# Side-chain swaps in a nanobody against acylphosphatase

The target was an acylphosphatase from Lactobacillales.

Target sequence: MRAVTLKATGRVQGVGFRWATKVAADKCGVNGIVRNLMDGSVFIEAEGEDQRVQVFIDVVRQSPTDFGKVKHLEVHEVEPQNYHDFRITN

Starting nanobody, numbered sequentially along the chain: QVQLQESGGGLVMTGGSLRLSCAVSGRTSSLSEYAWFRQAPGKEREFVSGMNLRFGLIYSADSVKDRFTISRDKTKNTVYLQMNSLKPEDTAVYYCAAARRYFSPETGEPVIIDYWGQGTQVTVSS

Predicted starting complex, target first:
Amino acid sequence: MRAVTLKATGRVQGVGFRWATKVAADKCGVNGIVRNLMDGSVFIEAEGEDQRVQVFIDVVRQSPTDFGKVKHLEVHEVEPQNYHDFRITN
Amino acid sequence: QVQLQESGGGLVMTGGSLRLSCAVSGRTSSLSEYAWFRQAPGKEREFVSGMNLRFGLIYSADSVKDRFTISRDKTKNTVYLQMNSLKPEDTAVYYCAAARRYFSPETGEPVIIDYWGQGTQVTVSS
């Protein structure tokens, strides 16, 4: 079990990024949340099997939509919250 | 170079359906994503639905989820947007878009080139 938070900065709002992230998370088999922040960034919590979480991080870093661009991705290891699905919360 | 041409827009009653088409021509083999965006009068252009070929994702904005479906006919090089249960707030100019992704030899970073159609008007009346 691995849990991370991600903060994606760049062209990440208004381009379908959150919805693409949700579908990517479901495809990777990770649980958590994604939401827009007021500073224009996107915040993500993701947890699951270690390799699945790493694949998901790699997808987000490359941007799950080609109309978006992640200029910077902060990644922090955290304790699992025991999510049962992946949801958009904002 | 890539050209996109939308068709299929028009006037439709609330609750009705339309199918938009986007004919894609030119150097299409390296395109990595197709999407539909829309712009209502006085509003910013907003994302509607996308098909990312790089990761195999189909995704849509919450406001159109379960009503709109993006699809592609590879044989005809055509992208579609099936629009069902239309509402007046769906009134907008709809744009087909495509993205090309390549790796820059100068910076080592991915470069994205966007291509956009001219748009097709969809008007949903009550």

Every structure here is a computed model of the nanobody with its target, and every binding outcome is a prediction from such models, not a measurement.

## A97E

The first mutant replaced Ala97, a CDR3 residue that rested against the target's Phe67, with glutamate. It ranked lower than the starting design, which remained the incumbent. Glu97 still touched Phe67, so the likely cost was crowding a larger, charged side chain against a nonpolar ring.

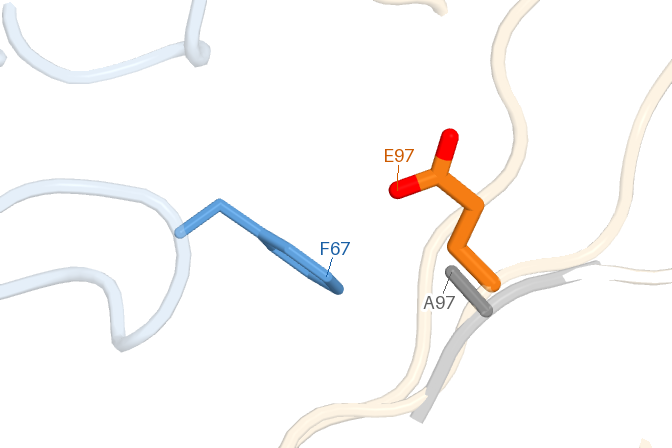
A97E beside target Phe67, with the old side chain in gray, the new one in orange and the target in blue. The close-ups each come from a single predicted structure, whose polar contacts are dashed; the text follows the consensus of the predictions, so the two can differ.

## R54E

In CDR2, Arg54 formed a salt bridge with target Asp66 and a hydrogen bond to the backbone of target Ser63. Reversing its charge was predicted to be strongly deleterious, and the mutant had no reliable binding pose. Glutamate would probably repel Asp66, and it cannot donate a hydrogen bond to a backbone carbonyl.

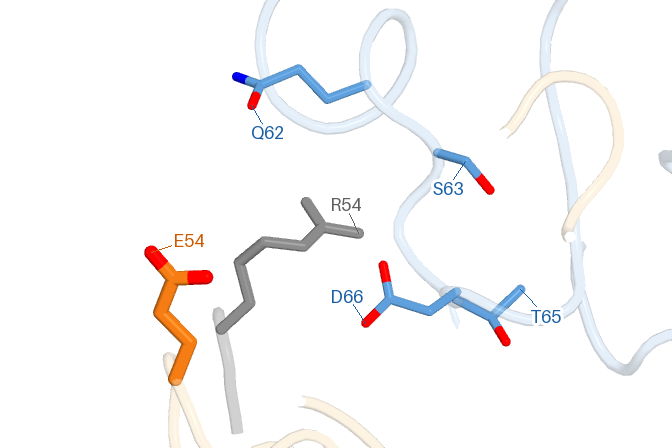
R54E laid onto the earlier design's pose, with target Gln62, Ser63, Thr65 and Asp66.

## R101Y

Arg101 in CDR3 also formed a salt bridge with target Asp66. The mutant with tyrosine there ranked higher and became the incumbent. Tyr101 lay against Asp66 without pairing charges, so this second salt bridge appeared dispensable. Arg54 may already have satisfied the aspartate, although the contacts alone did not explain the gain.

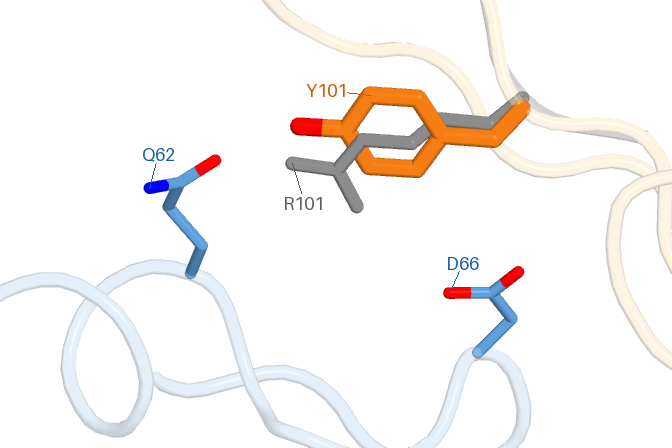
R101Y with target Gln62 and Asp66.

## F55R

Phe55 in CDR2 packed against target Val59, Gln62 and Pro64, while its backbone hydrogen-bonded to target Lys27. An arginine in its place was predicted to be deleterious, and the swap was dropped.

Arg55 kept the Lys27 bond and the Pro64 contact and added a hydrogen bond to the target's Ser63 backbone, but it left Val59 and Gln62. Binder Gly56, Leu57 and Trp116 each lost a contact too, while binder Asp114 gained a salt bridge to target Arg11. The new polar links apparently could not repay the lost packing.

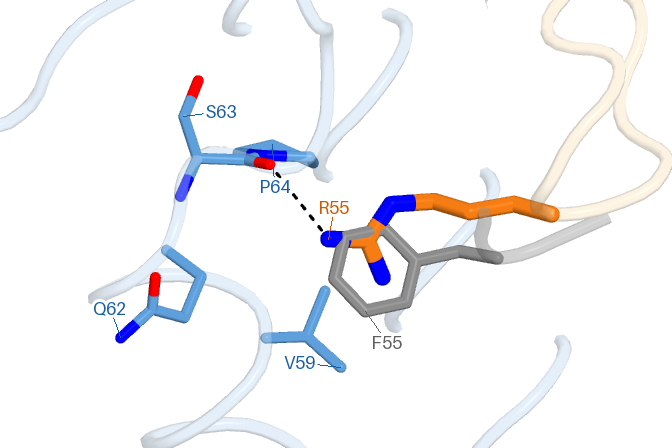
F55R with target Val59, Gln62, Ser63 and Pro64.

## N52D/Y59K/A98I

Three binder residues changed together. In CDR2, Asn52 hydrogen-bonded to target Asp66, and Tyr59 covered target Gly16, Trp19, Ala20, Val23 and Thr65, also hydrogen-bonding to that threonine. Ala98 in CDR3 only grazed target Phe67.

The mutant ranked far lower and could not be placed confidently on the target. An aspartate facing Asp66 and a lysine on a largely nonpolar patch were both plausible liabilities, but their effects could not be separated from each other or from A98I.

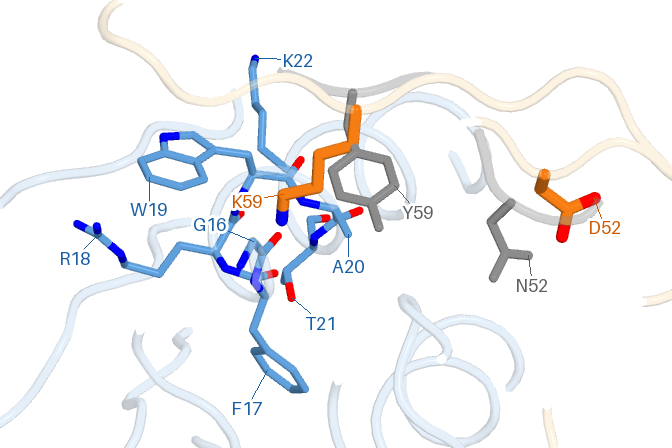
Y59K and N52D laid onto the earlier design's pose, with the target stretch from Gly16 to Lys22.

## E33I

Glu33 in CDR1 lay along target Thr65, Asp66 and Phe67, hydrogen-bonding to Thr65 and the Asp66 backbone while holding its negative charge close to that of Asp66. Swapping it for isoleucine was predicted to be highly deleterious, with no dependable pose. Isoleucine removed the like charge, but a branched hydrocarbon with no hydrogen-bonding group probably suited this polar spot poorly.

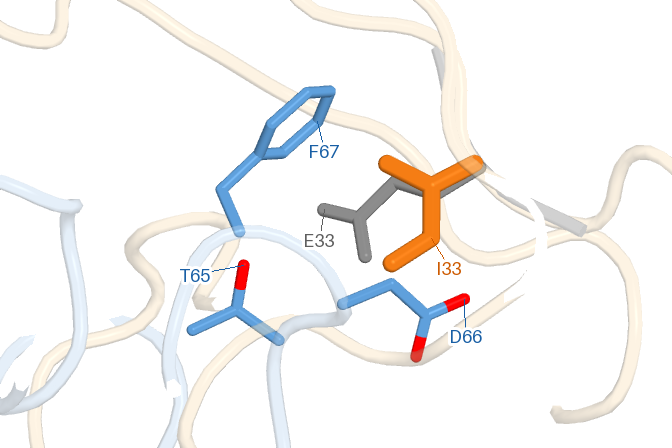
E33I laid onto the earlier design's pose, beside target Thr65, Asp66 and Phe67.

## E33S/P110Y/V111T

This mutant put serine in place of the same Glu33, against target Thr65 to Phe67, and changed Pro110 and Val111, two CDR3 residues with no consistent target contact. The combination was predicted to be beneficial, and all three swaps entered the incumbent.

Ser33 hydrogen-bonded to target Asp66 and touched Phe67, with no opposing charge. Tyr110 packed against target Gln62 and Lys69, and formed hydrogen bonds through its own backbone to Lys69 and with the backbone of target Val70. Thr111 made no lasting contact. Binder Asn52 lost its bond to Asp66, and binder Trp116 left Phe67. Relieved repulsion and the new CDR3 contacts could both have helped, but no swap was tested alone.

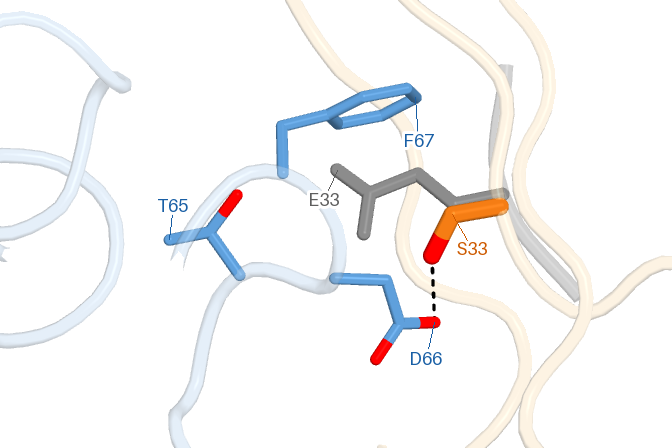
E33S with target Thr65, Asp66 and Phe67.

## Y59N

Binder Tyr59, spread across target Gly16, Trp19, Ala20, Val23 and Thr65, was next changed by itself, to asparagine. The mutant ranked far below the incumbent and yielded no trustworthy pose. Asparagine can form hydrogen bonds, but it was probably too short and polar to replace a ring that covered the helix face while its hydroxyl reached Thr65.

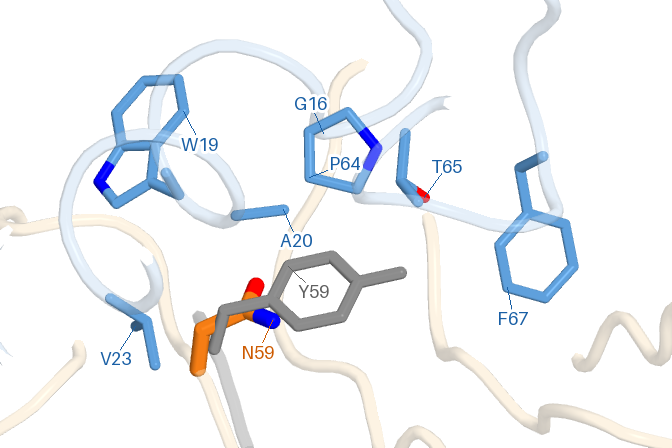
Y59N with target Gly16, Trp19, Ala20, Val23, Pro64, Thr65 and Phe67.

## S32R

Ser32 in CDR1 hydrogen-bonded to target Asp66. Arginine at this position was predicted to be strongly deleterious, leaving the binding pose uncertain. Although its charge complemented the aspartate, the long side chain may have found no room where several binder residues already converged.

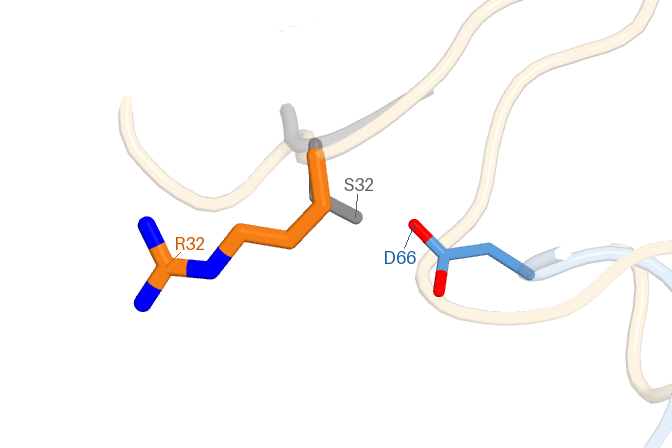
S32R laid onto the earlier design's pose, next to target Asp66.

## I112S

Ile112 in CDR3 leaned on target Asp66. With serine there, the mutant ranked higher and took over as the incumbent. Ser112 kept the contact and added a hydrogen bond to the Asp66 backbone, and binder Glu109 gained a salt bridge with target Lys69. A small hydroxyl-bearing side chain seemed to suit this polar edge better than a hydrocarbon, perhaps also letting CDR3 settle differently.

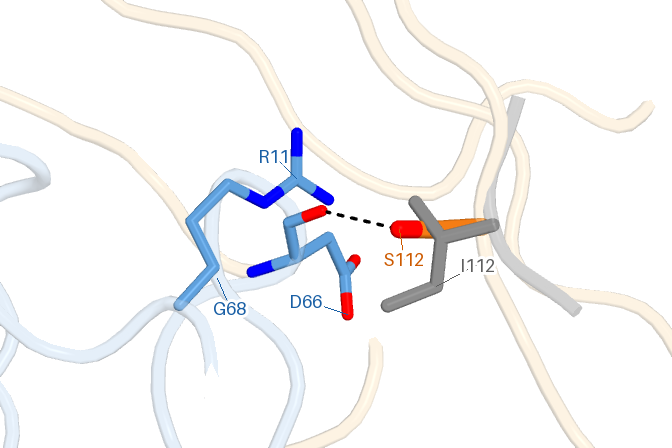
I112S with target Arg11, Asp66 and Gly68.

## Y110P/T111V/S112T

Here binder positions 110 and 111 reverted to their starting residues, and Ser112 became threonine. In the incumbent, the Tyr110 backbone hydrogen-bonded to target Lys69, Thr111 brushed the same lysine, and Ser112 bonded to the target's Asp66 backbone.

The mutant ranked much lower, and no convincing pose emerged. Proline lacks a backbone NH and restricts loop shape, so it may have disrupted the approach to Lys69. Earlier designs had docked with Pro110 and Val111, however, so any such penalty probably depended on the other residues present.

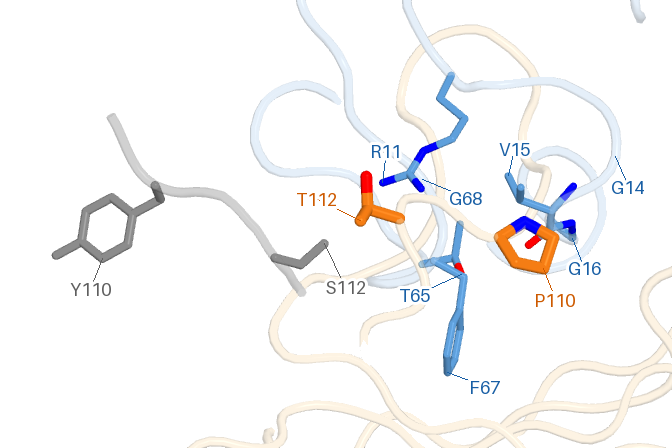
Y110P and S112T laid onto the earlier design's pose, with target Arg11, Gly14 to Gly16, Thr65, Phe67 and Gly68.

## F55Y/I58N/Y101E

These swaps altered binder Phe55, which sat on target Val59, Gln62 and Pro64, and two binder residues with only light contacts: Ile58 near target Val23, and Tyr101 near target Gln62 and Asp66. Together they were predicted to be severely deleterious.

Tyr55 retained only Val59, losing even the backbone bond to target Lys27. Asn58 still skimmed Val23, and Glu101 had no stable contact. Binder Leu57 also came off Pro64, and the salt bridge from binder Glu109 to target Lys69 disappeared. The added hydroxyl might have displaced CDR2, or Glu101 might have been repelled by Asp66, but no single swap could be blamed.

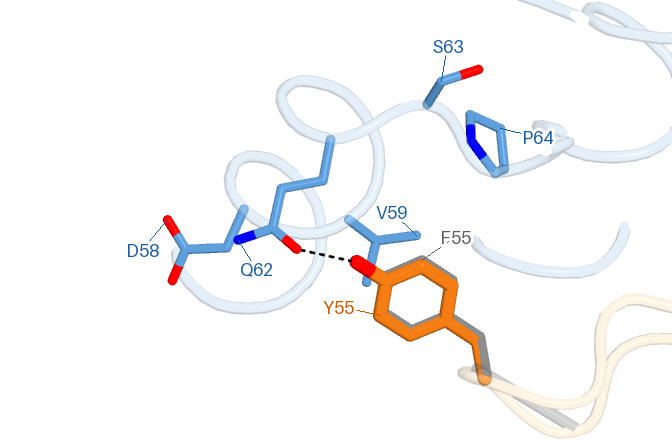
F55Y with target Asp58, Val59, Gln62, Ser63 and Pro64.

## S32T/Y34F/Y59D

Two conservative CDR1 swaps accompanied an aspartate at binder position 59. Ser32 had bonded to target Asp66, Tyr34 had lightly touched target Phe67, and Tyr59 had covered the patch around target Trp19.

This mutant fell far down the ranking and lacked a credible pose. Since Y59N alone had done likewise, losing the ring was the simplest explanation, though the CDR1 swaps could have contributed.

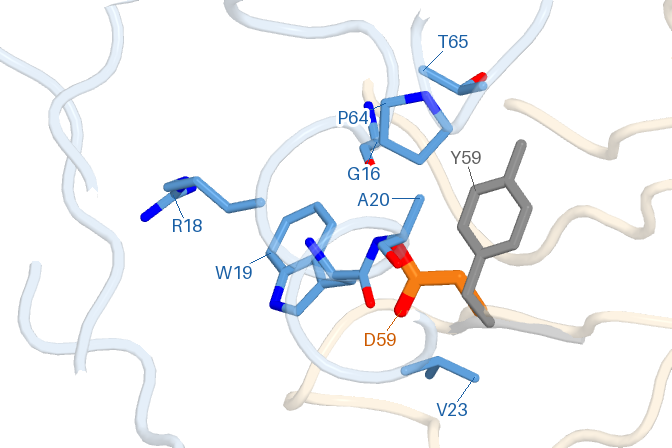
Y59D laid onto the earlier design's pose, with target residues including Trp19, Ala20, Val23 and Thr65.

## R54L/Y59R/E109N

Each of these binder positions held a polar link. Arg54 paired with target Asp66 and bonded to the backbone of target Gln62 and Ser63, Tyr59 bonded to target Thr65 while packing around Trp19, and Glu109 paired with target Lys69.

The predicted effect was again strongly deleterious, and the complex could not be modeled with confidence. Removing two salt bridges and the tyrosine ring at once offered several likely causes, with no way to weigh them.

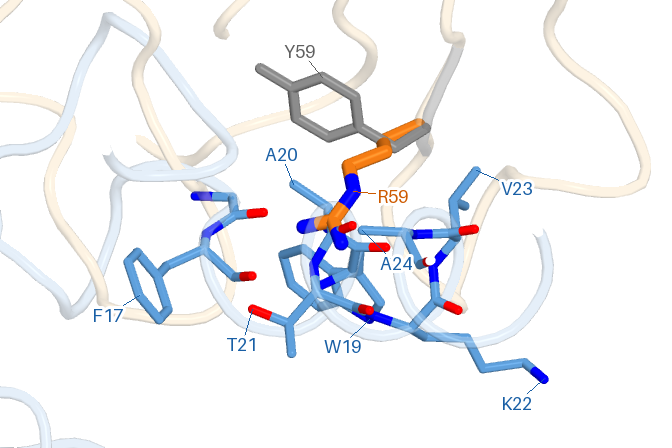
Y59R laid onto the earlier design's pose, with target Gly16, Phe17 and Trp19 to Ala24.

## A98W

Binder Ala98, at the fringe of target Phe67, was enlarged to tryptophan. The mutant ranked lower than the incumbent. Trp98 made hardly more contact with Phe67 than alanine had. Binder Tyr101 gained packing against target Gln62, but binder Ser32 lost its bond to Asp66 and binder Ser33 slipped off Phe67. The extra bulk probably nudged CDR1 out of position.

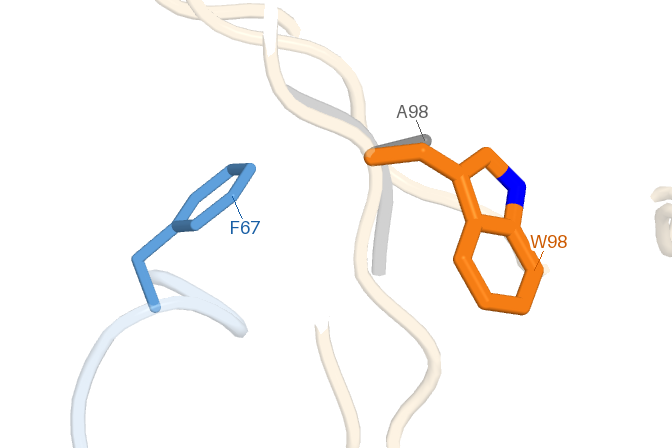
A98W near target Phe67.

## S112T

Binder Ser112, which touched target Asp66 and bonded to its backbone, was changed to threonine by itself. The swap was predicted to be neutral, and the incumbent kept its serine. Thr112 preserved both interactions, suggesting that the hydroxyl mattered and an extra methyl group was tolerated. This also pointed to the reversions at 110 and 111 as the likelier source of the drop in Y110P/T111V/S112T.

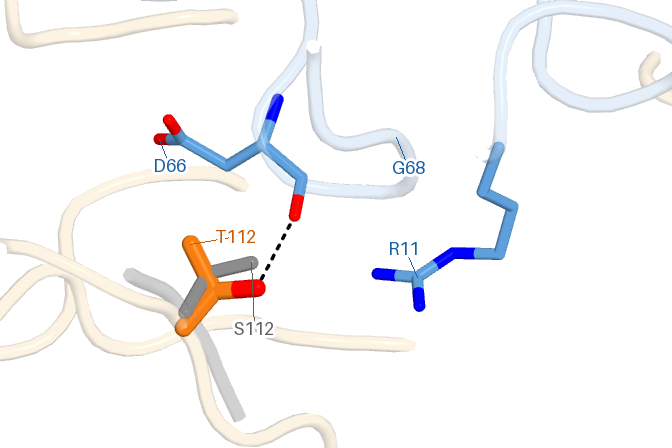
S112T with target Arg11, Asp66 and Gly68.

## Y34L/F55G/D114S

This mutant trimmed three binder side chains. Tyr34 had grazed target Phe67, Phe55 had packed against target Val59, Gln62 and Pro64, and Asp114 in CDR3 had pressed against Phe67. It ranked far lower and was not kept.

Gly55 had no persistent target contact, Leu34 still grazed Phe67, and Ser114 only brushed Asp66 and Phe67. Binder Asn52 and Arg54 lost their hydrogen bonds to the target backbone, although binder Tyr101 gained contact with Asp66. Removing the Phe55 ring plausibly loosened CDR2, but the other swaps may have shared responsibility.

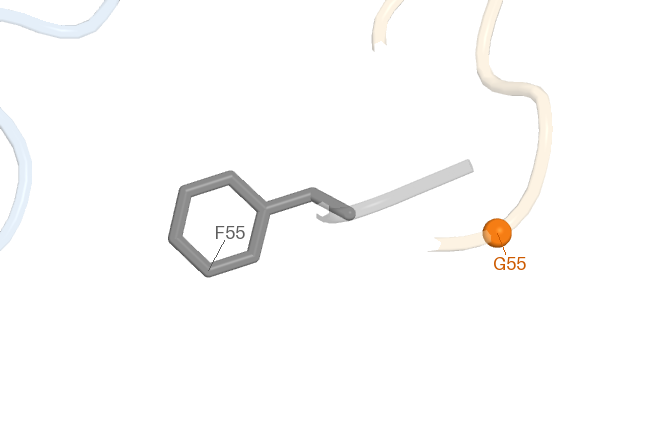
F55G with the old binder laid onto the new pose, where no target residue is close enough to be drawn.

## The final design

The best design overall carried E33S/R101Y/P110Y/V111T/I112S. It ranked far higher than the starting nanobody, and its interface was predicted with confidence.

Final sequence: QVQLQESGGGLVMTGGSLRLSCAVSGRTSSLSSYAWFRQAPGKEREFVSGMNLRFGLIYSADSVKDRFTISRDKTKNTVYLQMNSLKPEDTAVYYCAAARYYFSPETGEYTSIDYWGQGTQVTVSS

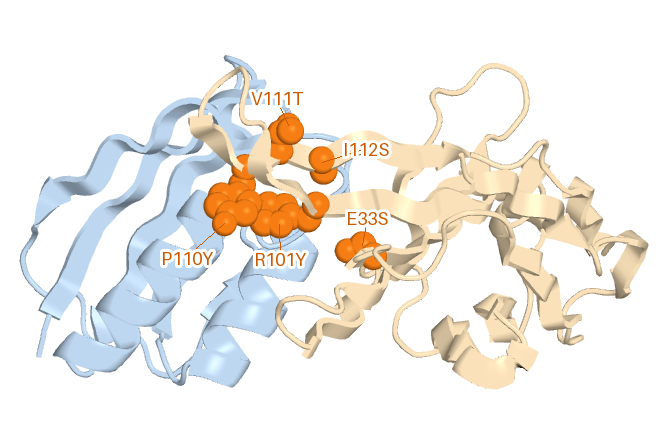
The whole final complex, with the target in pale blue, the binder in pale orange and side chains that differ from the start as orange spheres.

## What this target wants from a binder

The predictions favor small polar side chains around the target's Asp66, as at binder positions 32, 33 and 112, together with one well-placed arginine at 54. Serine or threonine served equally at 112, and tyrosine was preferred to a second arginine at 101. Acidic residues facing Asp66, arginine at 32 and isoleucine at 33 are best avoided.

On the nonpolar surfaces, the models favor keeping two aromatic CDR2 residues: Tyr59 across the target helix bearing Trp19, Ala20 and Val23, and Phe55 against target Val59 and Pro64. Every mutant that replaced either ranked lower. Binder Phe47 and Leu57 extended this packing, though neither was varied.

Target Phe67 sat among binder Ala35, Phe37, Ala97, Ala99 and Asp114, and the predictions discourage adding charge at 97 or bulk at 98. At the edge, they favor a CDR3 that reaches target Lys69 through Glu109 and the backbone of Tyr110, although neither contact was tested in isolation.